# Reading a binder's interface, one replacement at a time

The target here is a universal stress protein from the bacterium Spirosoma, and the binder is a 94-residue minibinder. Every structure, contact and change in binding described below is inferred by computation; none has been observed in an experiment.

Target sequence: MAFQNILMAVDASPYSLKSTQAGFDLARSCGADVTLIYVIDPVLEMGNIDGGEFPDQARQRERAAGQTLLDNLKQSAGSGLTVQTLMPEGKPEETILAAVEDAGADLLVIGTHDRSGLLHLLQGSMTDYVLRHSKVPVLVVPTHLQD

Starting design: SEEEKEEEEMEKALKRVYRILKGISKKPIEEESFGDFRAYRAGNLFLFFHKPTGRVFLRLSSDGDDDFNLLNIPLETTEESIESMIRFLEERSR

Here is the predicted structure of the unmutated complex.
């Protein structure tokens, strides 16, 4: 049986559209349901205290950005896919893997900006952590920053 | 030999994915090696095997496009799932 439940991890980067589109295309071809996950990392959202930004303001801004992204991506999927969205808080790699298990996903899609080559893919990144610990296949969609 | 049999057992996951790729691909498949990797190339679709870890990957490389796709394939992945992914990647390789 082909994939039935695809979990896709997304972020606020302008390249999430490309990785999500690949995941949507695959879901359509398999007749799979999709869950989009945007993880709020409390450590990364502490804000800039020296610049007068408090952690609550930074976290609220990140949540607003995440919700807008998830709404837009879900709308872009069209009526041919069943799409759900999640925005949990936690350490990204651990939270994503827990969501795979909880949602009963049989494929995980993640994007990465890492282009350091095949050898570097197996060392020391969040992507490498996910690849080492995932019990399901992982589709990694590398993207480039290009002007 | 026993060494050949042991090597073939370590490569069992690779052979499974390769068989499916060969059955689907209409392009010639070329074998390459670099460092700890063995690679099989069908046009811009690559099947990689990392010898030290036994990990198997599929990667689609696109000319003039910044996107690559890489699929890590755990041992317990069903043949139907592998076939679906390879067909999806082959469609995009055209």
């Amino acid at each position: 049986m082909a994939f039935q439940n695809i979990l896709m991890a997304v972020d606020a980067s302008p390249y999430s559209l490309k990785s999500t589109q690949a995941g949507f295309d695959l879901a359509r071809s398999c007749g799979a349901d999709v869950t989009l996950i945007y993880v709020i990392d409390p450590v990364l959202e502490m804000g800039n205290i020296d610049g007068g930004e408090f952690p609550d303001q930074a976290r609220q801004r990140e949540r607003a950005a995440g919700q807008t992204l998830l709404d837009n991506l879900k709308q872009s999927a069209g009526s041919g896919l069943t799409v759900q969205t999640l925005m949990p808080e936690g350490k990204p790699e651990e939270t994503i893997l827990a969501a795979v298990e909880d949602a009963g996903a049989d494929l995980l899609v993640i994007g990465t900006h890492d282009r350091s080559g095949l050898l570097h893919l197996l060392q020391g990144s969040m992507t490498d952590y996910v690849l080492r610990h995932s019990k399901v296949p992982v589709l990694v969609v590398p993207t480039h920053l290009q002007d | 030999s026993e060494e050949e049999k042991e090597e073939e057992e370590m490569e069992k996951a690779l052979k499974r994915v390769y068989r499916i790729l060969k059955g689907i691909s209409k392009k010639p498949i070329e074998e390459e090696s670099f460092g700890d990797f063995r690679a099989y190339r069908a046009g811009n679709l690559f099947l990689f095997f990392h010898k030290p870890t036994g990990r198997v990957f599929l990667r689609l490389s696109s000319d003039g496009d910044d996107d690559f796709n890489l699929l890590n394939i755990p041992l317990e992945t069903t043949e139907e799932s592998i076939e679906s992914m390879i067909r999806f990647l082959e469609e995009r390789s055209r």

The starting design meets the target with one face of its β-sheet and with its second helix. On the sheet, the binder's Phe37, Phe48, His50 and Phe57 gather around the target's Leu118 and Leu122, with Phe37 also touching target Leu119. The binder's Arg55 pairs with target Asp128, though it also sits near target Arg132, which has the same charge.

A loop carrying the binder's Pro74 and Thr77 rests against target Pro137. Along the helix, binder Glu80 and Ser81 meet target Met1 and Phe3, Met85 reaches target Phe3, Leu26, Leu107 and Leu139, and Phe88 covers target Asp25 and Leu26. Near the end, binder Arg92 forms a salt bridge with target Asp25.

Each step below starts from the best design so far.

## Thr77 to Tyr

Would Thr77 to Tyr be considered an affinity-maturing change? No, it is predicted to erode affinity, so the starting design stays the best so far. Thr77 is a loop residue of the binder that rests on target Pro137. The model cannot place Tyr77 reliably, so that contact is no longer assured. Perhaps the much larger ring is hard to fit here.

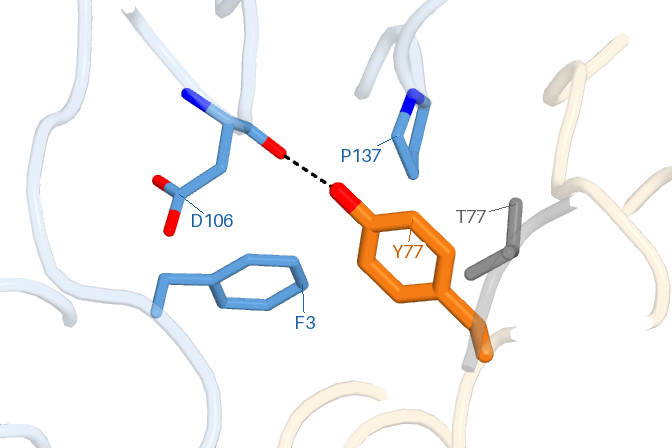
Close-up of Thr77 to Tyr, with the old side chain in gray, the new one in orange and target residues Phe3, Asp106 and Pro137 in blue. Only one of the repeated predictions is pictured each time, with dashes for its possible hydrogen bonds; some don't hold up in repeat predictions, and the text doesn't count them.

## Asn72 to Ser

True or false: compared with the best design so far, Asn72 to Ser changes binding to the target very little? False; binding is predicted to improve, and Ser72 is carried forward. On strand 5 of the binder, Asn72 only grazes target Leu131, Pro137 and Val138. With Ser72, the two backbones hydrogen-bond at target Val138. The smaller side chain may let the strands settle together more easily. Elsewhere, binder Leu70 gains target Leu118, while Met85 trades target Leu26 for Pro137.

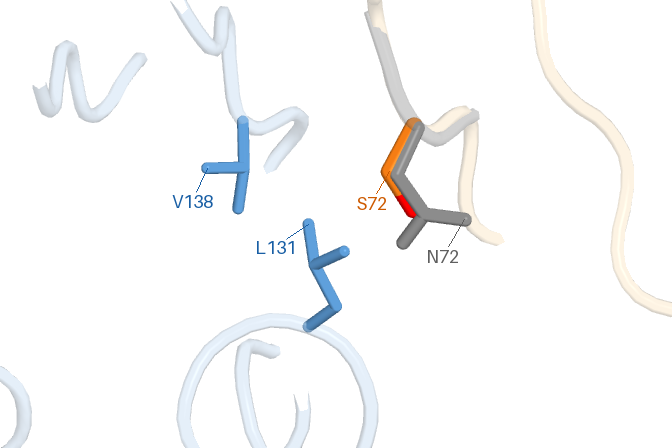
Close-up of Asn72 to Ser beside target residues Leu131 and Val138.

## Arg92 to Lys

A colleague thinks that the Arg92 to Lys variant binds the target more poorly than the best design so far. Is that true? No, binding is predicted to be comparable, and Arg92 stays. This residue sits on the binder's second helix, in a salt bridge with target Asp25. Lys92 makes the same salt bridge. Keeping the positive charge is probably what matters most in this exchange.

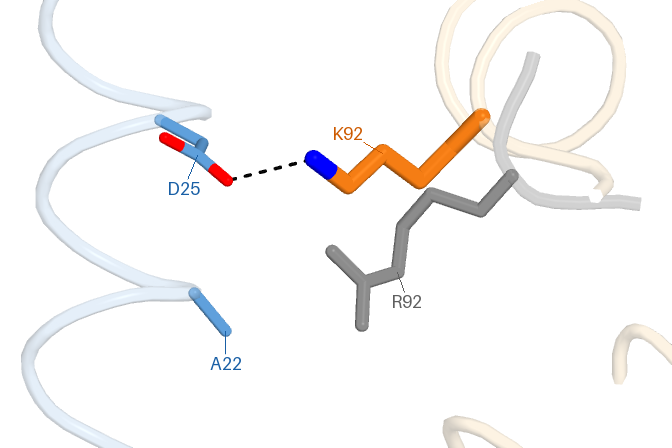
Close-up of Arg92 to Lys beside target residues Ala22 and Asp25.

## Ser72 to Asp

What, in short, is the expected effect of Ser72 to Asp on binding? It is expected to diminish binding severely, so Ser72 stays. Ser72 holds the backbone hydrogen bond to target Val138 gained earlier, whereas Asp72 has no position the model trusts. A negative charge is likely a poor neighbor for the nonpolar side chains of target Leu131 and Val138.

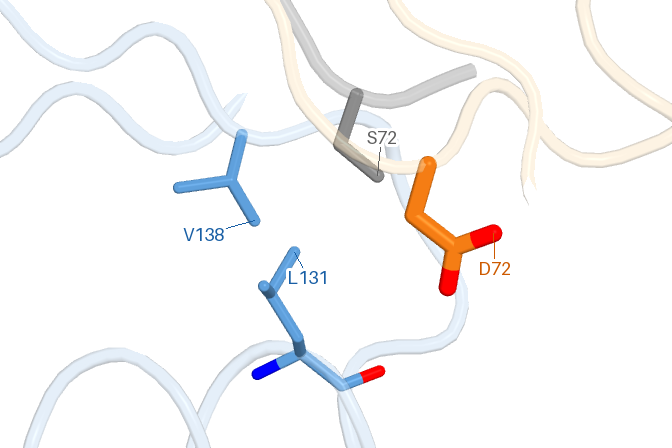
Close-up of Ser72 to Asp beside target residues Leu131 and Val138.

## Arg59 to Ile, Phe68 to Ile and Leu71 to Phe

Is binding to the target preserved when Arg59 to Ile, Phe68 to Ile and Leu71 to Phe are made together? It is preserved and, by prediction, improved; all three are carried forward. On binder strand 4, Arg59 has no lasting contact, while Ile59 touches target Leu118. On strand 5, Leu71 covers target Val138 and Leu139; Phe71 instead reaches target Leu26, Leu107 and Leu139. Residue 68 makes only light contact either way.

Binder Arg55 also gains hydrogen bonds to the target backbone at Arg132 and Ser134, while Phe37 lets go of Leu118 and Leu122. More nonpolar contact may help, but the replacements came as a set and their shares can't be separated.

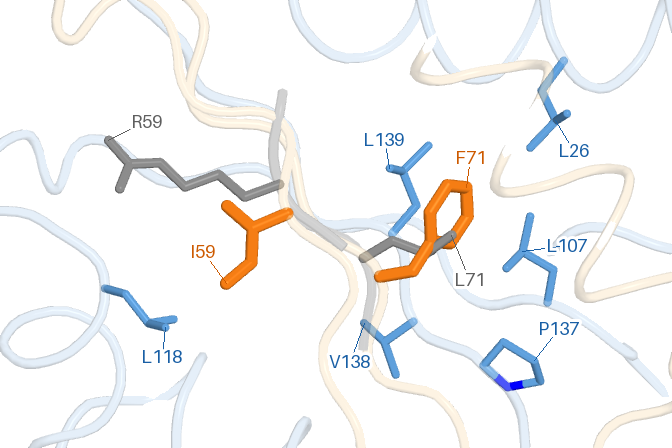
Close-up of Leu71 to Phe and Arg59 to Ile, with target residues Leu26, Leu107, Leu118, Pro137, Val138 and Leu139.

## Arg55 to Lys

Would Arg55 to Lys count as an affinity-maturing change? No, affinity is predicted to stay flat, and Arg55 remains. The side chain of Arg55, on binder strand 4, hydrogen-bonds to the target backbone at Leu131, Arg132 and Ser134. Lys55 merely brushes target Leu131 and Arg132. The lost bonds carry no visible penalty, perhaps because small gains offset them: binder Phe37 regains target Leu122, and the Ser72 side chain bonds to the backbone of target Val138.

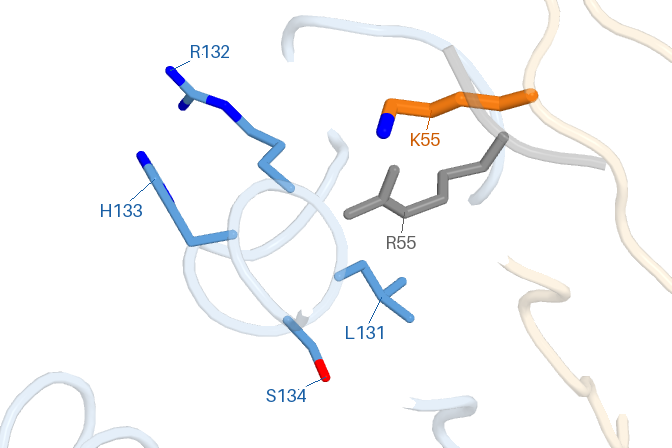
Close-up of Arg55 to Lys beside target residues Leu131, Arg132, His133 and Ser134.

## Phe88 to Ile

True or false: Phe88 to Ile changes binding to the target very little? False; binding is predicted to deteriorate badly, and Phe88 stays. On the binder's second helix, Phe88 lies against target Asp25 and Leu26. Ile88 keeps Leu26 and picks up target Phe3, but loses Asp25. The smaller side chain, with no aromatic ring, probably fills this spot less well.

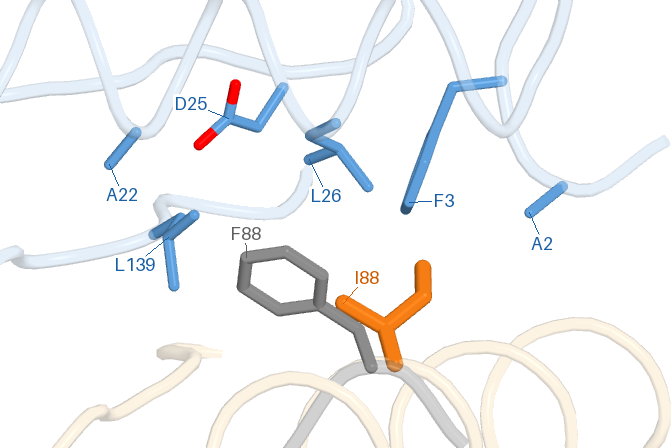
Close-up of Phe88 to Ile, with target residues Ala2, Phe3, Ala22, Asp25, Leu26 and Leu139.

## Asn69 to Met, Ser72 to Gln and Pro74 to Tyr

Does the variant with Asn69 to Met, Ser72 to Gln and Pro74 to Tyr bind more poorly than the best design so far, as a colleague believes? No, the two are predicted to be comparable, so none of the three is kept. Met69 gains target Leu139, where Asn69 has only passing contacts. Gln72 keeps the backbone bond to target Val138 and adds Leu131. Tyr74 gives up Lys135 but holds target Val136 and Pro137, adding Ser134 and Val138.

Against this, binder Arg55 loses hydrogen bonds to the target backbone at Leu131 and Arg132. Gains and losses may cancel, though the set hides what each replacement does.

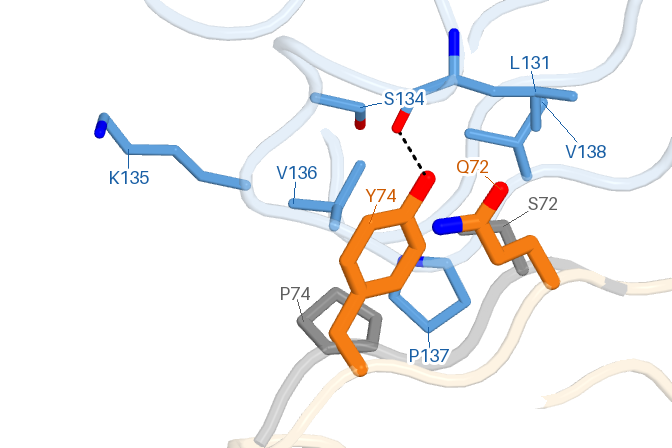
Close-up of Pro74 to Tyr and Ser72 to Gln, with target residues Leu131, Ser134, Lys135, Val136, Pro137 and Val138.

## Phe34 to Tyr, Leu45 to Val and Ser72 to Ala

What should we expect from Phe34 to Tyr, Leu45 to Val and Ser72 to Ala together? A large predicted loss of binding; the best design so far is unchanged. Beforehand, binder Phe34 touches target Leu119, Leu45 has no lasting contact, and Ser72 holds its backbone bond to target Val138. Afterward, the model places none of the three new residues with confidence. The contacts don't show which replacement is to blame.

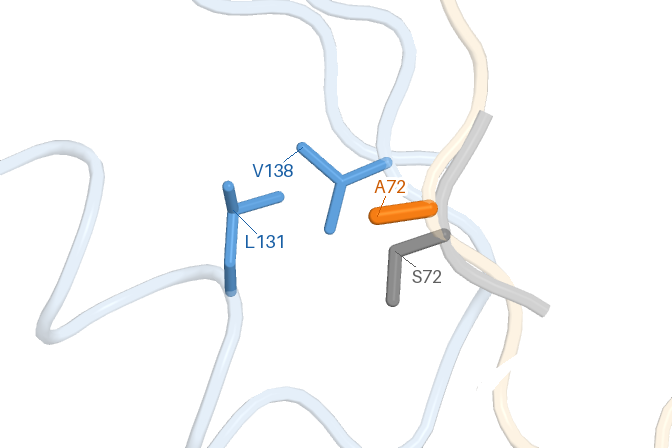
Close-up of Ser72 to Ala beside target residues Leu131 and Val138.

## Ser72 to Ile, Pro74 to Val and Ser81 to Phe

Is binding preserved with Ser72 to Ile, Pro74 to Val and Ser81 to Phe? No, it is predicted to be sharply reduced, and all three are dropped. Ile72 touches target Leu139 but loses the backbone bond to Val138. Val74 no longer holds target Lys135, Val136 or Pro137. On the helix, Phe81 keeps target Phe3 and adds Met1. The whole binder also shifts on the target, so no single replacement can be blamed.

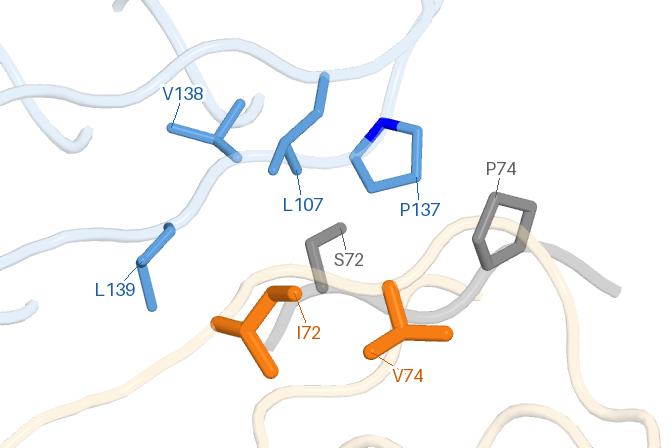
Close-up of Ser72 to Ile and Pro74 to Val, with the old binder laid onto the new pose and target residues Leu107, Pro137, Val138 and Leu139.

## Pro74 to His

Would Pro74 to His, on its own, mature affinity? No, it is predicted to erode it, and Pro74 stays. In its loop, binder Pro74 sits against target Lys135, Val136 and Pro137. His74 swaps those contacts for a side-chain hydrogen bond to the backbone of target Ser134. One polar contact probably doesn't repay the lost nonpolar cover. Binder Arg55 also loses its bonds to the target backbone at Arg132 and Ser134.

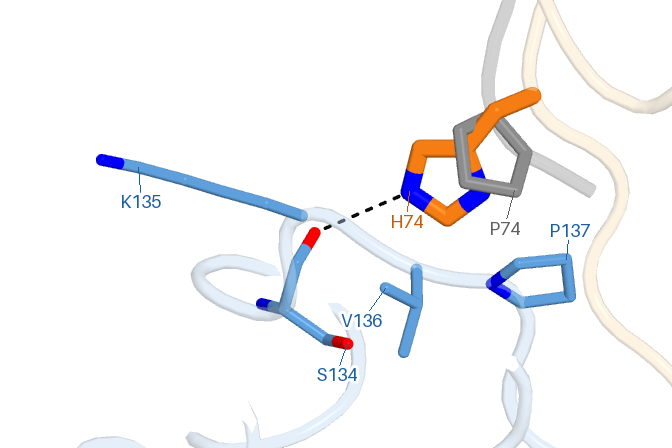
Close-up of Pro74 to His beside target residues Ser134, Lys135, Val136 and Pro137.

## Phe71 to Asp

True or false: with Phe71 to Asp, binding to the target hardly changes? False; a steep drop is predicted, and Phe71 stays. Phe71 covers target Leu26, Leu107 and Leu139. Asp71 leaves all three, meeting target Leu131 and forming a backbone bond with Val138 instead. A small, charged side chain is likely a poor substitute for an aromatic ring among leucines.

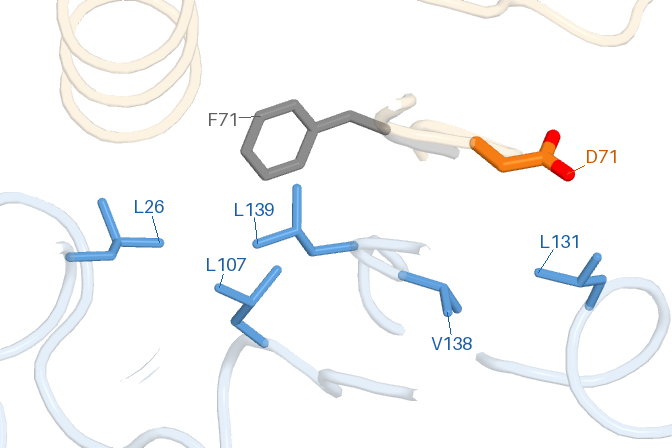
Close-up of Phe71 to Asp, with target residues Leu26, Leu107, Leu131, Val138 and Leu139.

## Phe34 to Lys, His50 to Leu and Thr77 to Gly

Is a colleague right that the variant with Phe34 to Lys, His50 to Leu and Thr77 to Gly binds more poorly? Yes, much more poorly by prediction, so the old residues stay. Lys34 loses target Leu119, Leu50 only skims target Leu122 where His50 held it, and Gly77 loses target Pro137. Less contact at all three positions fits the result, but their shares stay unknown.

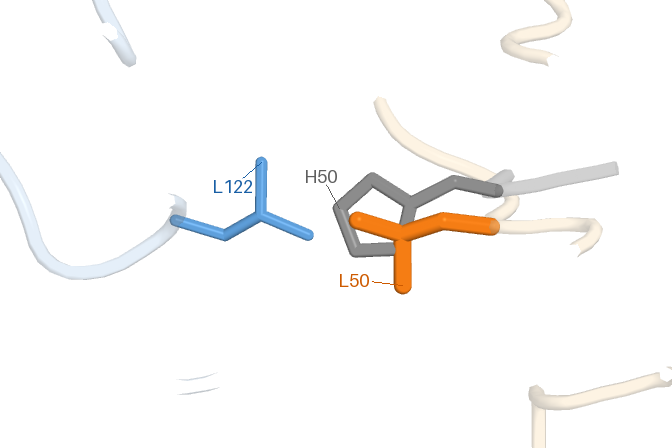
Close-up of His50 to Leu beside target residue Leu122.

## Asp67 to Ile

What is the expected effect of Asp67 to Ile? It is expected to enhance binding by a large margin, and Ile67 is carried forward. Asp67 lies in a binder loop without a lasting target contact. Ile67 reaches target Leu118 and Leu121. Replacing a charge with a nonpolar side chain likely suits these leucines. Nearby, binder Asp66 now sits close to target Asp114, a pairing of like charges that evidently doesn't cancel the predicted gain.

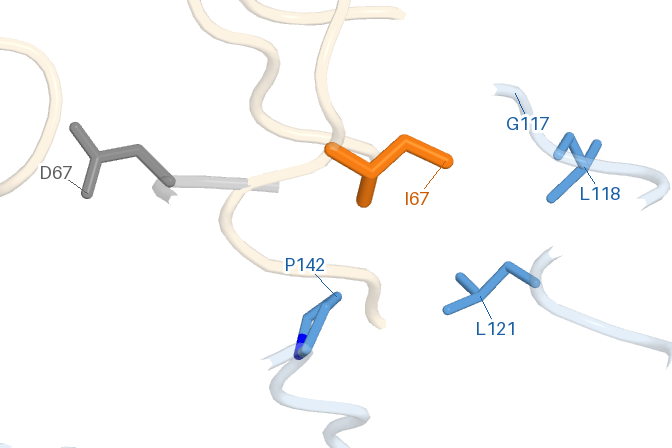
Close-up of Asp67 to Ile, with the old binder laid onto the new pose and target residues Gly117, Leu118, Leu121 and Pro142.

## Arg55 to Gln

Is binding preserved with Arg55 to Gln? Yes, essentially, according to the prediction, and Arg55 stays. Its side-chain hydrogen bonds to the target backbone at Leu131, Arg132 and Ser134 give way to faint contacts with target Leu122, Leu131 and Arg132. As with Lys55, losing those bonds brings no clear cost. The contacts alone don't explain why.

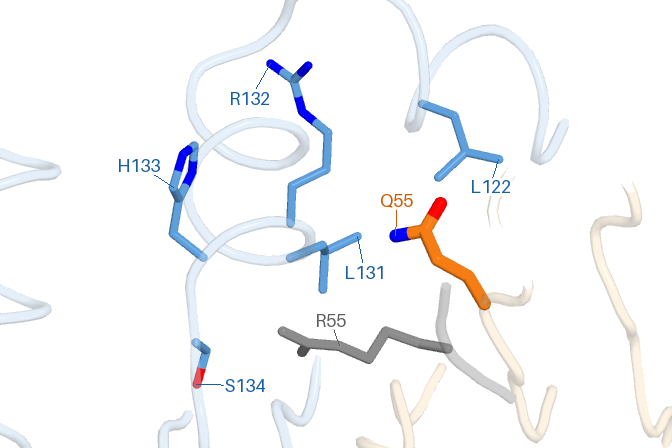
Close-up of Arg55 to Gln, with target residues Leu122, Leu131, Arg132, His133 and Ser134.

## Asn69 to Ala, Phe71 to His and Met85 to Ala

Would Asn69 to Ala, Phe71 to His and Met85 to Ala together mature affinity? No, they are predicted to erode it heavily, and none is kept. Ala69 has only slight contacts where Asn69 held target Leu139. His71 keeps Leu139 but loses target Leu26 and Leu107. Ala85 keeps target Phe3 but loses Pro137. All three side chains shrink, which probably leaves the target's nonpolar surface less covered, though the set can't be divided.

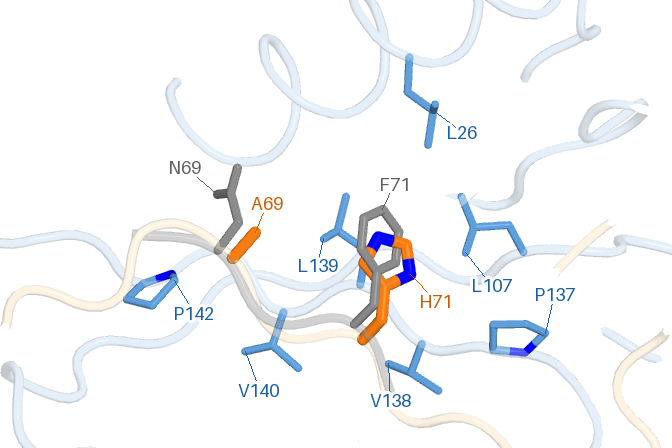
Close-up of Phe71 to His and Asn69 to Ala, with target residues Leu26, Leu107, Pro137, Val138, Leu139, Val140 and Pro142.

## The overall best design

The best design overall is the one reached with Asp67 to Ile. It also carries Asn72 to Ser, Arg59 to Ile, Phe68 to Ile and Leu71 to Phe, and is predicted to bind far better than the starting design.

Final design: SEEEKEEEEMEKALKRVYRILKGISKKPIEEESFGDFRAYRAGNLFLFFHKPTGRVFLILSSDGDDIINLFSIPLETTEESIESMIRFLEERSR

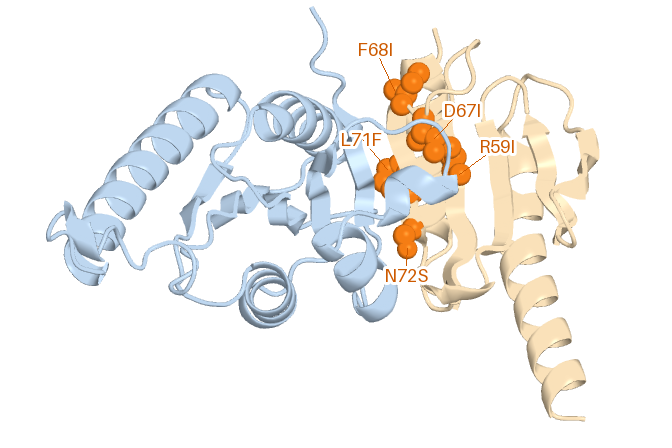
The whole final complex, with the target in pale blue, the binder in pale orange and the side chains that differ from the start as orange spheres.

## What this target wants from a binder

The predictions favor nonpolar side chains over the target's leucine-rich surface. The clearest case is binder position 67, where Ile meets target Leu118 and Leu121. Position 71 favors a large aromatic: Asp alone is predicted to be very harmful, while Phe arrived, and His failed, only in company. Position 88 favors Phe over the smaller Ile.

Position 72 favors a small, uncharged residue, with Ser ahead of Asn and far ahead of Asp. Gln held level within a set, while Ala and Ile appeared only in sets that failed. At position 74, keeping cover over target Val136 and Pro137 seems to matter: Pro does so, Tyr did so in a set that held level, and His did not. Position 77 favors Thr over bulky Tyr.

Polar positions differ in how much they ask. Position 92 accepts Arg or Lys opposite target Asp25, and position 55 tolerates Arg, Lys or Gln. What the predictions advise against most clearly is a negative charge at 71 or 72, or a smaller side chain at 88. The roles of positions 34, 50, 69 and 85 remain less certain, because their replacements were never tried alone.